# Shaping a nanobody against a phosphotransferase EIIB domain

Target sequence: MKTIEIRFVCMGGVHATIFKEKLQSLMKDKERCIIKMCSPQDVIPCDLIVLLPMLAYRKKDLEKFVRKNEYIIPLDHYIYSSLQPDLFLSNLEILVDDILHSALT

Starting nanobody sequence: QVQLQESGGGLVQAGGSLRLSCVASGRLFSVDVVVWFRQAPGKERKFVAAIFNVRERYAESVKGRFTISRDNAKNTVHLQMNSLKPEDTAVYYCHSIDFRYATIYWGKGTQVTVSS

The predicted pose of the binder on its target:
Amino acid sequence: MKTIEIRFVCMGGVHATIFKEKLQSLMKDKERCIIKMCSPQDVIPCDLIVLLPMLAYRKKDLEKFVRKNEYIIPLDHYIYSSLQPDLFLSNLEILVDDILHSALT
Amino acid sequence: QVQLQESGGGLVQAGGSLRLSCVASGRLFSVDVVVWFRQAPGKERKFVAAIFNVRERYAESVKGRFTISRDNAKNTVHLQMNSLKPEDTAVYYCHSIDFRYATIYWGKGTQVTVSS
Repeated sequence: MKTIEIRFVCMGGVHATIFKEKLQSLMKDKERCIIKMCSPQDVIPCDLIVLLPMLAYRKKDLEKFVRKNEYIIPLDHYIYSSLQPDLFLSNLEILVDDILHSALT
Repeated sequence: QVQLQESGGGLVQAGGSLRLSCVASGRLFSVDVVVWFRQAPGKERKFVAAIFNVRERYAESVKGRFTISRDNAKNTVHLQMNSLKPEDTAVYYCHSIDFRYATIYWGKGTQVTVSS
């Protein structure tokens, strides 16, 4: 079974860590999707990139690390600041579904 | 500046239907992840349905009753709401992610009220 590698691109901190850990715990089939925090400079090839609000401008720099530009998704400022990862889950999981089906074509 | 505009809300009796629409002014919607959220009085915003490419996802509470769709000819995303229940009463928000610019948009919301 393929593991979906997701990079949560941030500058660190408690708020980002809490959001990422809650998001990971909410994902269906948690063993299939692994979310790792990293700084923009430390990104390596992966299936999907989540950009925290202040880092959305880094999208073009990071496109080389994903298979499609749609696999770099910005995290909504309202959702992030209000600590509501369940609202982001719908965006994330629909892209994971797309990645899984696109990998077979 | 791109804004999202929702329409199609209103008052309807339980068991009835409504069709919500979401349009982005000034650009094509065809590549966006589009999500409907709703917020009932005194509650937090909740996921309803999402569309990306041919993928659709639904909250468990609306499966089989609601259908999200994209109409490229009208540059519009719709939420068809059938078999409406009083617990569907909420302000419905359209949310989109434009991957070209990594930008996020919210609509201002449209009220749906389902009378018992």

The target is an Erysipelotrichaceae protein containing a phosphotransferase system EIIB type 2/3 domain. Its site includes a helix, where hydrophobic I94 and L95 lie among acidic E93, D97 and D98, and a strand carrying I73 and P74, followed by loop residue D76. The nanobody meets it with its three binding loops (CDR1 to CDR3) and part of its framework.

Every structure and binding effect described here is computed, not measured. Each variant is built on the running best, initially the starting nanobody. Numbering is sequential along each chain, not an antibody scheme, and residues below are the binder's unless marked as the target's.

## 1. I51->T + N53->G + R57->A + H95->T

In CDR2, I51 grazes target I94, N53 hydrogen-bonds to target D98, and R57 forms salt bridges with target E93 and D97. H95 in CDR3 hydrogen-bonds to target D76. Do these substitutions cost us binding?

Yes, predicted binding falls sharply, and no reliable pose emerges. Stripping several polar partners from an acidic surface is a likely cause.

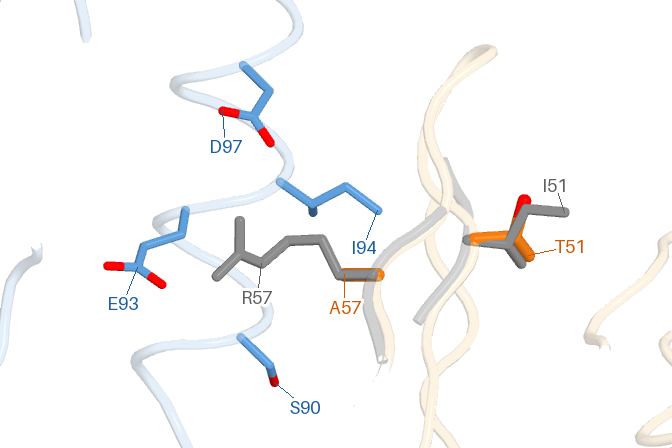
R57->A and I51->T overlaid on the earlier pose near target E93, I94 and D97, with old side chains gray, new ones orange and target residues blue. Only one of the repeated predictions is pictured each time, with dashes for its possible hydrogen bonds; the text counts only contacts that most of the models share.

## 2. F99->Y

F99 in CDR3 rests against target E70, I73 and L95, and its backbone hydrogen-bonds to target K59. Does tyrosine favour or disfavour binding?

It disfavours predicted binding. Y99 keeps only target E70, and the backbone bond passes to R100. The added hydroxyl may suit this partly hydrophobic spot poorly.

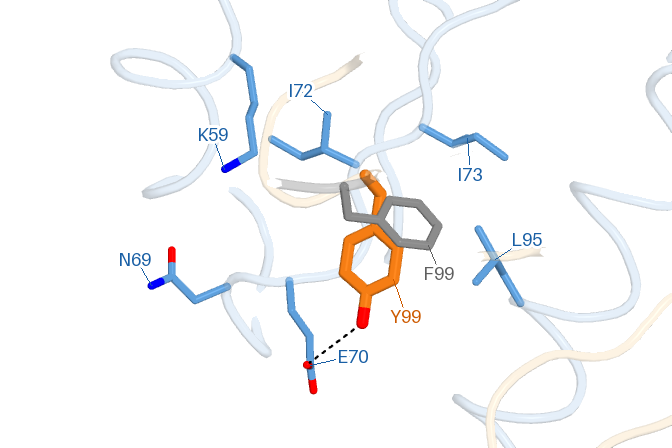
F99->Y beside target K59, E70, I73 and L95.

## 3. V33->I + F52->L + A102->V + I104->L

V33 in CDR1 touches target N91 and L95, and F52 in CDR2 covers target E70, I94, L95 and D98. In CDR3, A102 meets target K59 and P74, and I104 target P74 and D76. Is this variant a better binder than the running best?

No, it is predicted to bind worse. L52 loses target E70, I33 adds target I94, V102 adds target A56, and L104 keeps the same partners. These contacts identify no clear culprit.

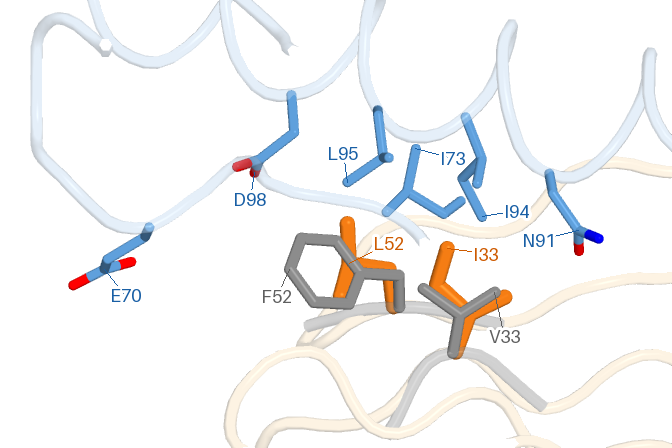
F52->L and V33->I near target E70, N91, I94 and L95.

## 4. R100->E

R100 in CDR3 only brushes target K59. Does reversing its charge cost us anything?

No, predicted binding holds, though the substitution is not kept. E100 merely skims target K59 and K60, probably too loosely for charge to matter.

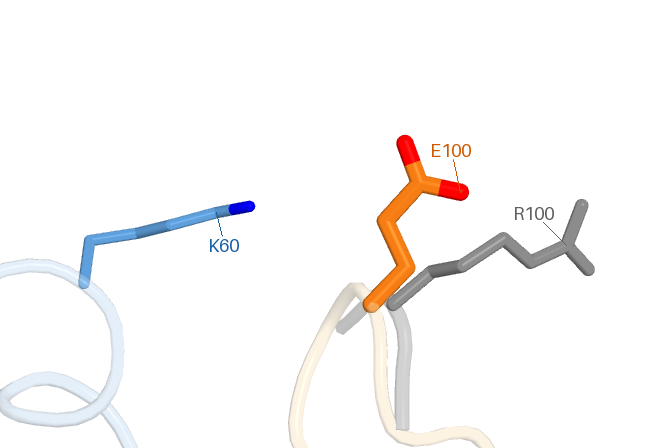
R100->E beside target K60.

## 5. F52->Y + N53->P + F99->V + T103->E

F52 and F99 both lean on target E70 and L95, N53 bonds to target D98, and T103 in CDR3 grazes target P74. Does this set help or hinder binding?

It strongly hinders predicted binding, leaving no dependable pose. Proline may distort CDR2 and valine may underfill position 99, but neither is tested alone.

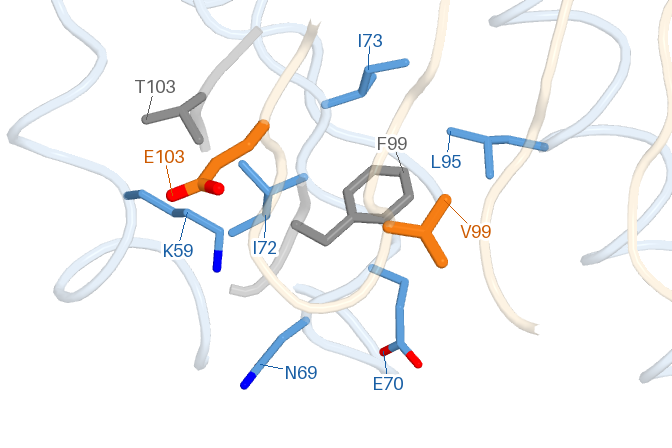
F99->V and T103->E with target K59, E70, I73 and L95.

## 6. V33->G + I51->L + R55->K

V33 contacts target N91 and L95, I51 skims target I94, and R55 in CDR2 lies along target I94, D98 and H101. Would you agree that this variant beats the running best?

Disagree; it is predicted to bind far worse, with no trustworthy placement. Glycine may leave a gap against the helix, although the other substitutions could contribute.

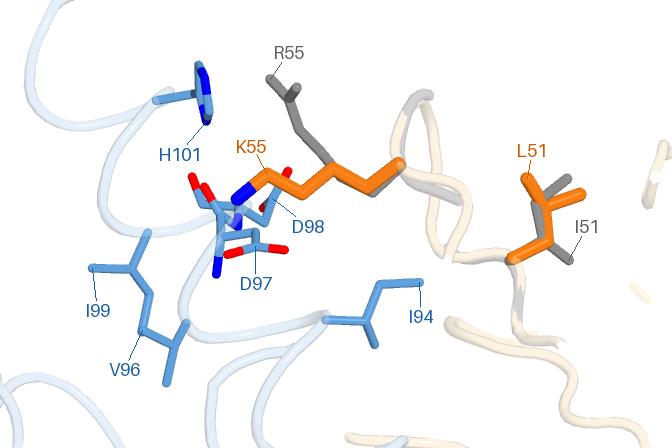
R55->K and I51->L overlaid on the earlier pose near target I94, D98 and H101.

## 7. V33->I + F52->W + F99->M

V33, F52 and F99 converge on target L95 from different loops. Does replacing them together cost us binding?

No, predicted binding improves, and this becomes the running best. W52 retains target E70, I94, L95 and D98. M99 retains target E70, I73 and L95 without the backbone bond, while I33 and I97 ease off target N91. A broader ring and a flexible methionine may fit more snugly, but the credit cannot be divided.

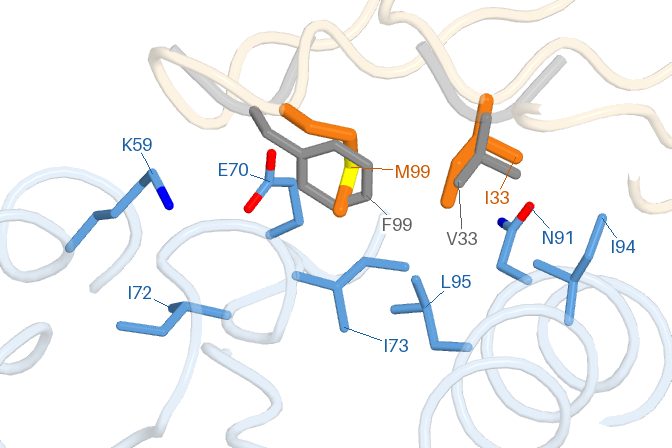
F99->M and V33->I near target E70, I73, N91 and L95.

## 8. R100->K

R100 still makes only glancing contact with target K59. Does lysine favour or disfavour binding?

It does neither in the prediction and is not kept. K100 stays peripheral, which probably explains the tolerance, while H95 settles against target D76 and I97 against target N91.

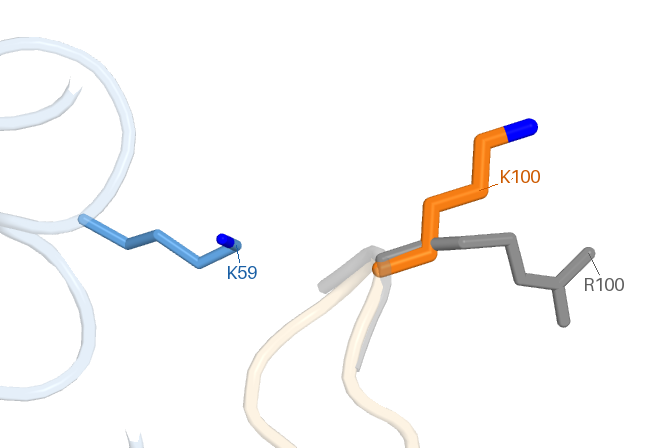
R100->K beside target K59.

## 9. I33->Y + Y101->G + A102->F

I33 touches target L95, Y101 in CDR3 brushes target K59, and A102 meets target K59 and P74. Is this variant the better binder?

No, its predicted binding is far worse. Y33 hydrogen-bonds to target S90 and N91, and F102 spreads onto target L51, A56, I72 and I73. However, positions 33 and 99 both lose target L95, and G101 has no stable contact. The new rings may displace useful packing, or glycine may loosen CDR3.

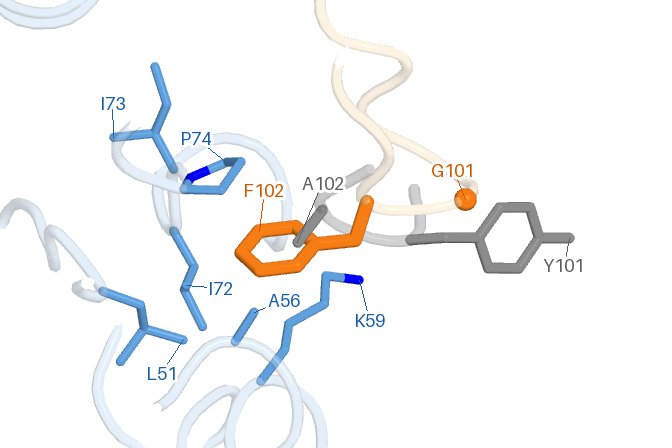
A102->F and Y101->G near target L51, A56, K59 and P74.

## 10. I104->T

I104 lies against target P74 and D76. Does a smaller, polar side chain cost us anything?

No, it gains predicted binding and joins the running best. T104 keeps both contacts and hydrogen-bonds to target D76. H95 also settles on that aspartate and A102 reaches target A56, though M99 loses target L95. Threonine likely helps by keeping a branched shape while offering the carboxylate a hydroxyl.

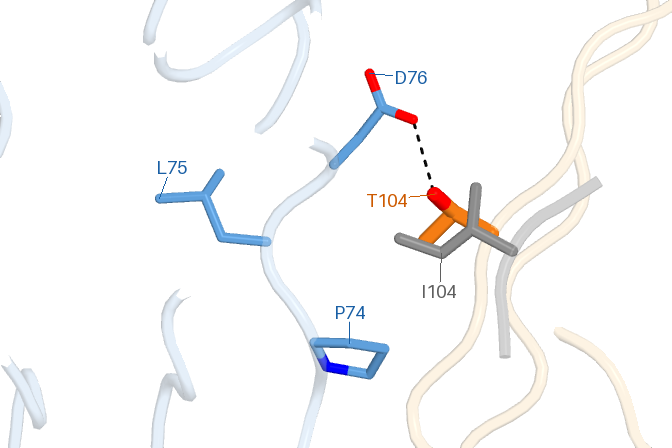
I104->T beside target P74, L75 and D76.

## 11. I97->V + R100->E + A102->L

In CDR3, I97 contacts target P74 and N91, R100 grazes target K59, and A102 meets target A56, K59 and P74. Is binding favoured or disfavoured?

Neither, by prediction, so the running best stands. V97 loses target N91, L102 adds target I72, and E100 stays marginal. Position 102 apparently can accept some extra bulk.

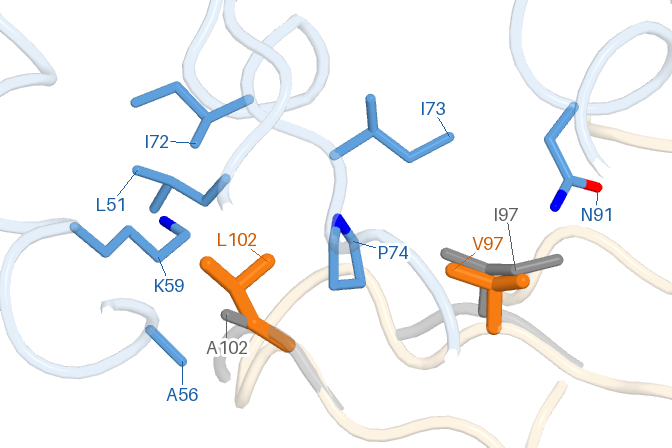
A102->L and I97->V near target A56, I72, P74 and N91.

## 12. I51->K + R57->G + H95->N + T104->A

I51 skims target I94, R57 pairs with target E93 and D97, and H95 and T104 engage target D76. Does this variant outdo the running best?

No, it is expected to bind far worse. G57 loses the salt bridges, A104 loses its hydrogen bond and target P74, and framework W106 leaves target I79. K51 remains marginal. N95 bonds to target D76, but apparently cannot offset the losses.

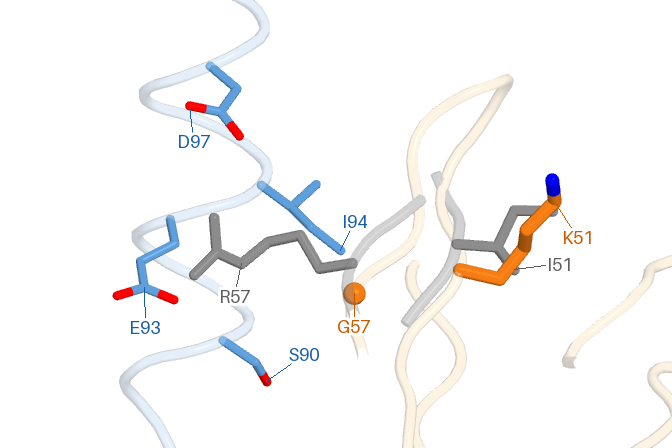
R57->G and I51->K near target E93, I94 and D97.

## 13. W52->F + R57->K + R100->E + T103->E

W52 spans target E70 and the helix, and R57 pairs with target E93 and D97. R100 and T103 graze target K59 and P74 respectively. Is there a cost in binding?

No, modelled binding holds, but nothing is carried forward. K57 preserves the salt bridges, suggesting that positive charge is what counts there. E100's backbone bonds to target K59. F52 and M99 lose target E70, while M99 gains target I72 and L95.

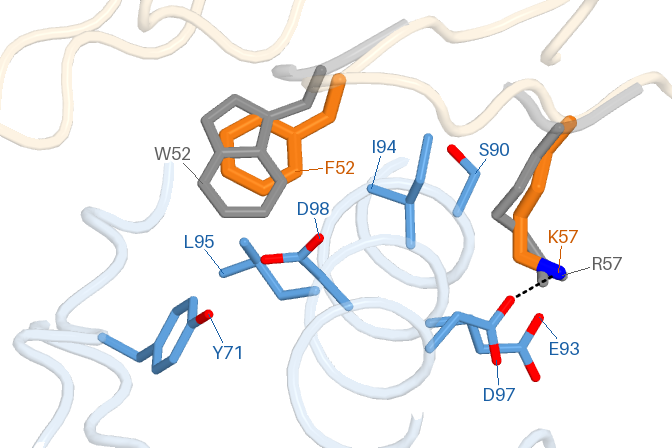
R57->K and W52->F near target E93, I94, L95 and D97.

## 14. R100->E

R100 remains at the fringe, by target K59. Does glutamate alone help or hinder the current running best?

Predicted binding is about unchanged, and arginine stays. M99 regains target L95, but E100 hardly engages the target, again suggesting a permissive position.

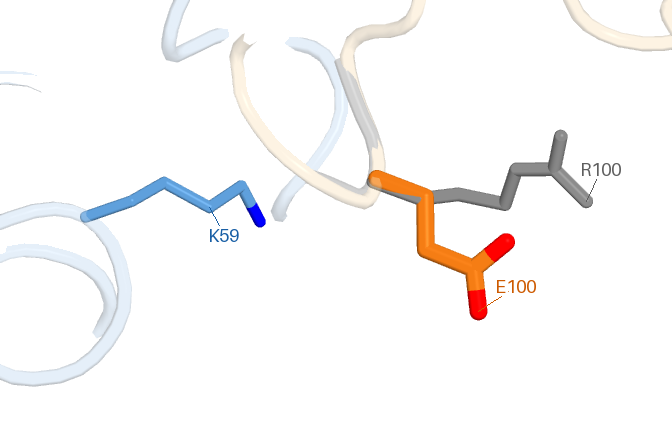
R100->E beside target K59.

## 15. L28->R + R57->K + I97->V + T103->A

L28 in CDR1 has no lasting target contact. R57 pairs with target E93 and D97, I97 touches target P74 and N91, and T103 brushes target P74. Would you agree that this variant binds better?

Agree; it is predicted to, and becomes the running best. K57 keeps a salt bridge only to target D97, V97 trades target N91 for I73, and R28 and A103 add no contacts. These shifts do not clearly explain the gain.

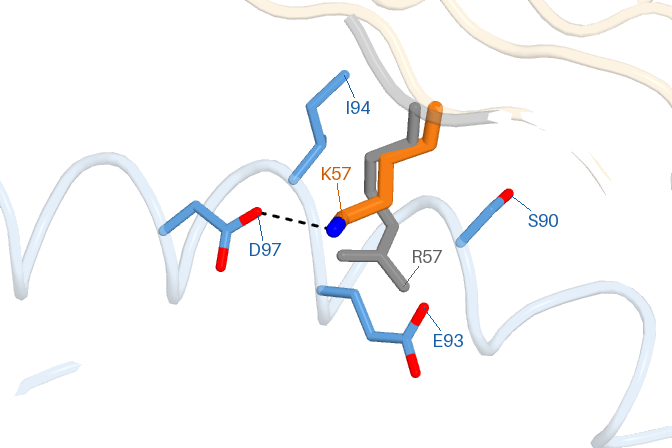
R57->K beside target E93, I94 and D97.

## 16. V35->Y + W52->F + A102->V

V35 in CDR1 scarcely reaches target S90 and N91. W52 covers target E70, I94, L95 and D98, and A102 meets target A56, K59 and P74. Do these substitutions cost us binding?

Yes, the predicted loss is large. Y35 bonds to the backbone of target N91 and V102 adds target L51. But F52 loses target D98, I33 loses target N91, and M99 loses a backbone bond to target K59. Tyrosine may wedge the surfaces apart, though its effect is not isolated.

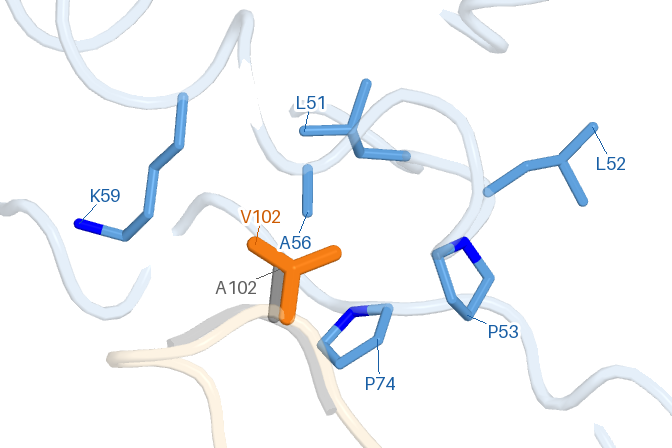
A102->V near target L51, A56, K59 and P74.

## 17. W52->F + E56->T + V97->T + R100->E

W52 spans target E70 and the helix, and V97 rests on target I73 and P74. E56 in CDR2 skims target I94, as R100 does target K59. Does this set favour or disfavour binding?

Computed binding stays about level, and the set is dropped. T97 keeps its packing and hydrogen-bonds to target N91, while H95 bonds to target D76. F52 loses target E70 and A102 loses target A56, perhaps cancelling those gains.

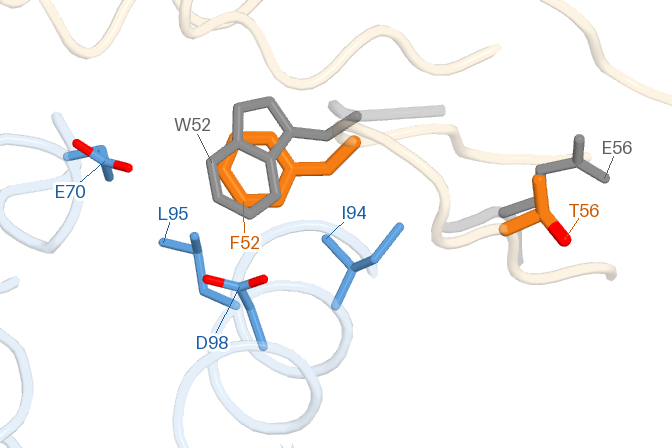
W52->F and E56->T near target E70, I94, L95 and D98.

## 18. V34->M + V54->T + V97->T + R100->E

V34 in CDR1 and V54 in CDR2 have no persistent target contact. V97 touches target I73 and P74, and R100 brushes target K59. Is this a better binder than the running best?

No, it is predicted to be about equal and is not adopted. M34, T54 and E100 add no contacts. T97 again bonds to target N91 and H95 to target D76, possibly just repaying the cost of shedding water.

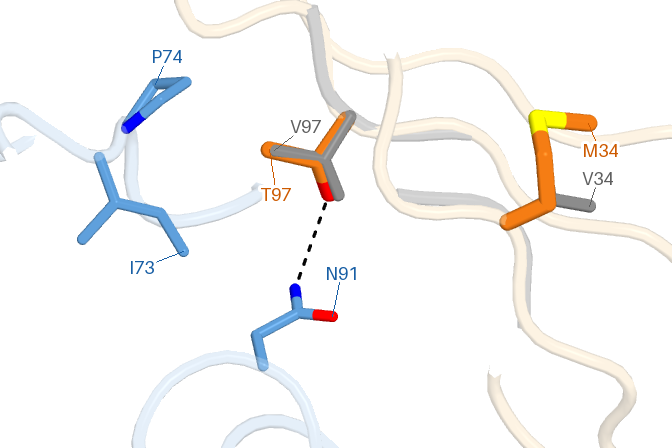
V97->T and V34->M with target I73, P74 and N91.

## 19. N53->T

N53 now only grazes target D98. Does threonine cost us anything?

No, predicted binding holds, and the running best is unchanged. T53 makes no stable contact, so that light touch seems dispensable.

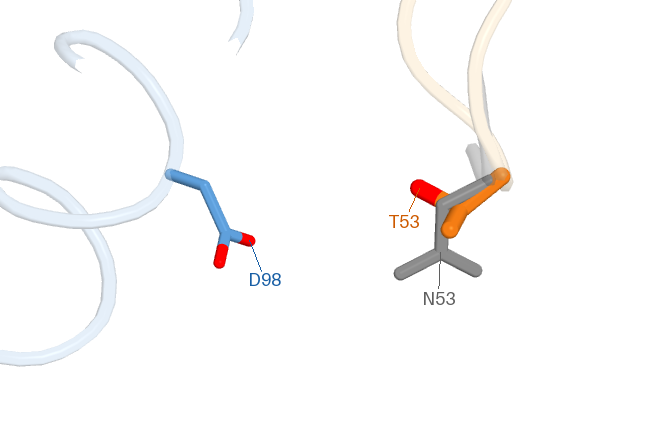
N53->T beside target D98.

## The overall best design

Variant 15 is the overall best and is predicted to bind far better than the start. It carries L28->R + V33->I + F52->W + R57->K + I97->V + F99->M + T103->A + I104->T.

Final sequence: QVQLQESGGGLVQAGGSLRLSCVASGRRFSVDIVVWFRQAPGKERKFVAAIWNVREKYAESVKGRFTISRDNAKNTVHLQMNSLKPEDTAVYYCHSVDMRYAATYWGKGTQVTVSS

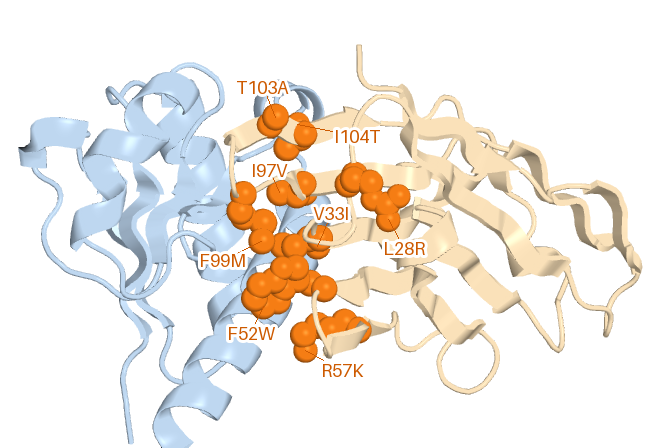
The final complex, with the target pale blue, the binder pale orange and side chains that differ from the start as orange spheres.

## What this target wants

The predictions favour hydrophobic packing bordered by partners for the target's acids. Over target I94 and L95, that means an aliphatic residue at binder position 33 and an aromatic at 52. Along target I73 and P74, the best design uses valine at 97, methionine at 99 and alanine at 102, where leucine also appears tolerated.

Positive side chains at 55 and 57 complement target D98 and D97. Threonine at 104, the only improvement traced to a single substitution, joins H95 and W106 around target D76. Framework F37, R45 and F47 cover target Y78, L87 and S90, though their importance is untested. Position 100 accepts either charge.

The predictions disfavour tyrosine at 99. With less certainty, because the substitutions come in groups, they also disfavour removing the charge at 57, glycine or tyrosine at 33, and tyrosine at 35. Extra contacts are no guarantee of better predicted binding, especially when existing packing is lost.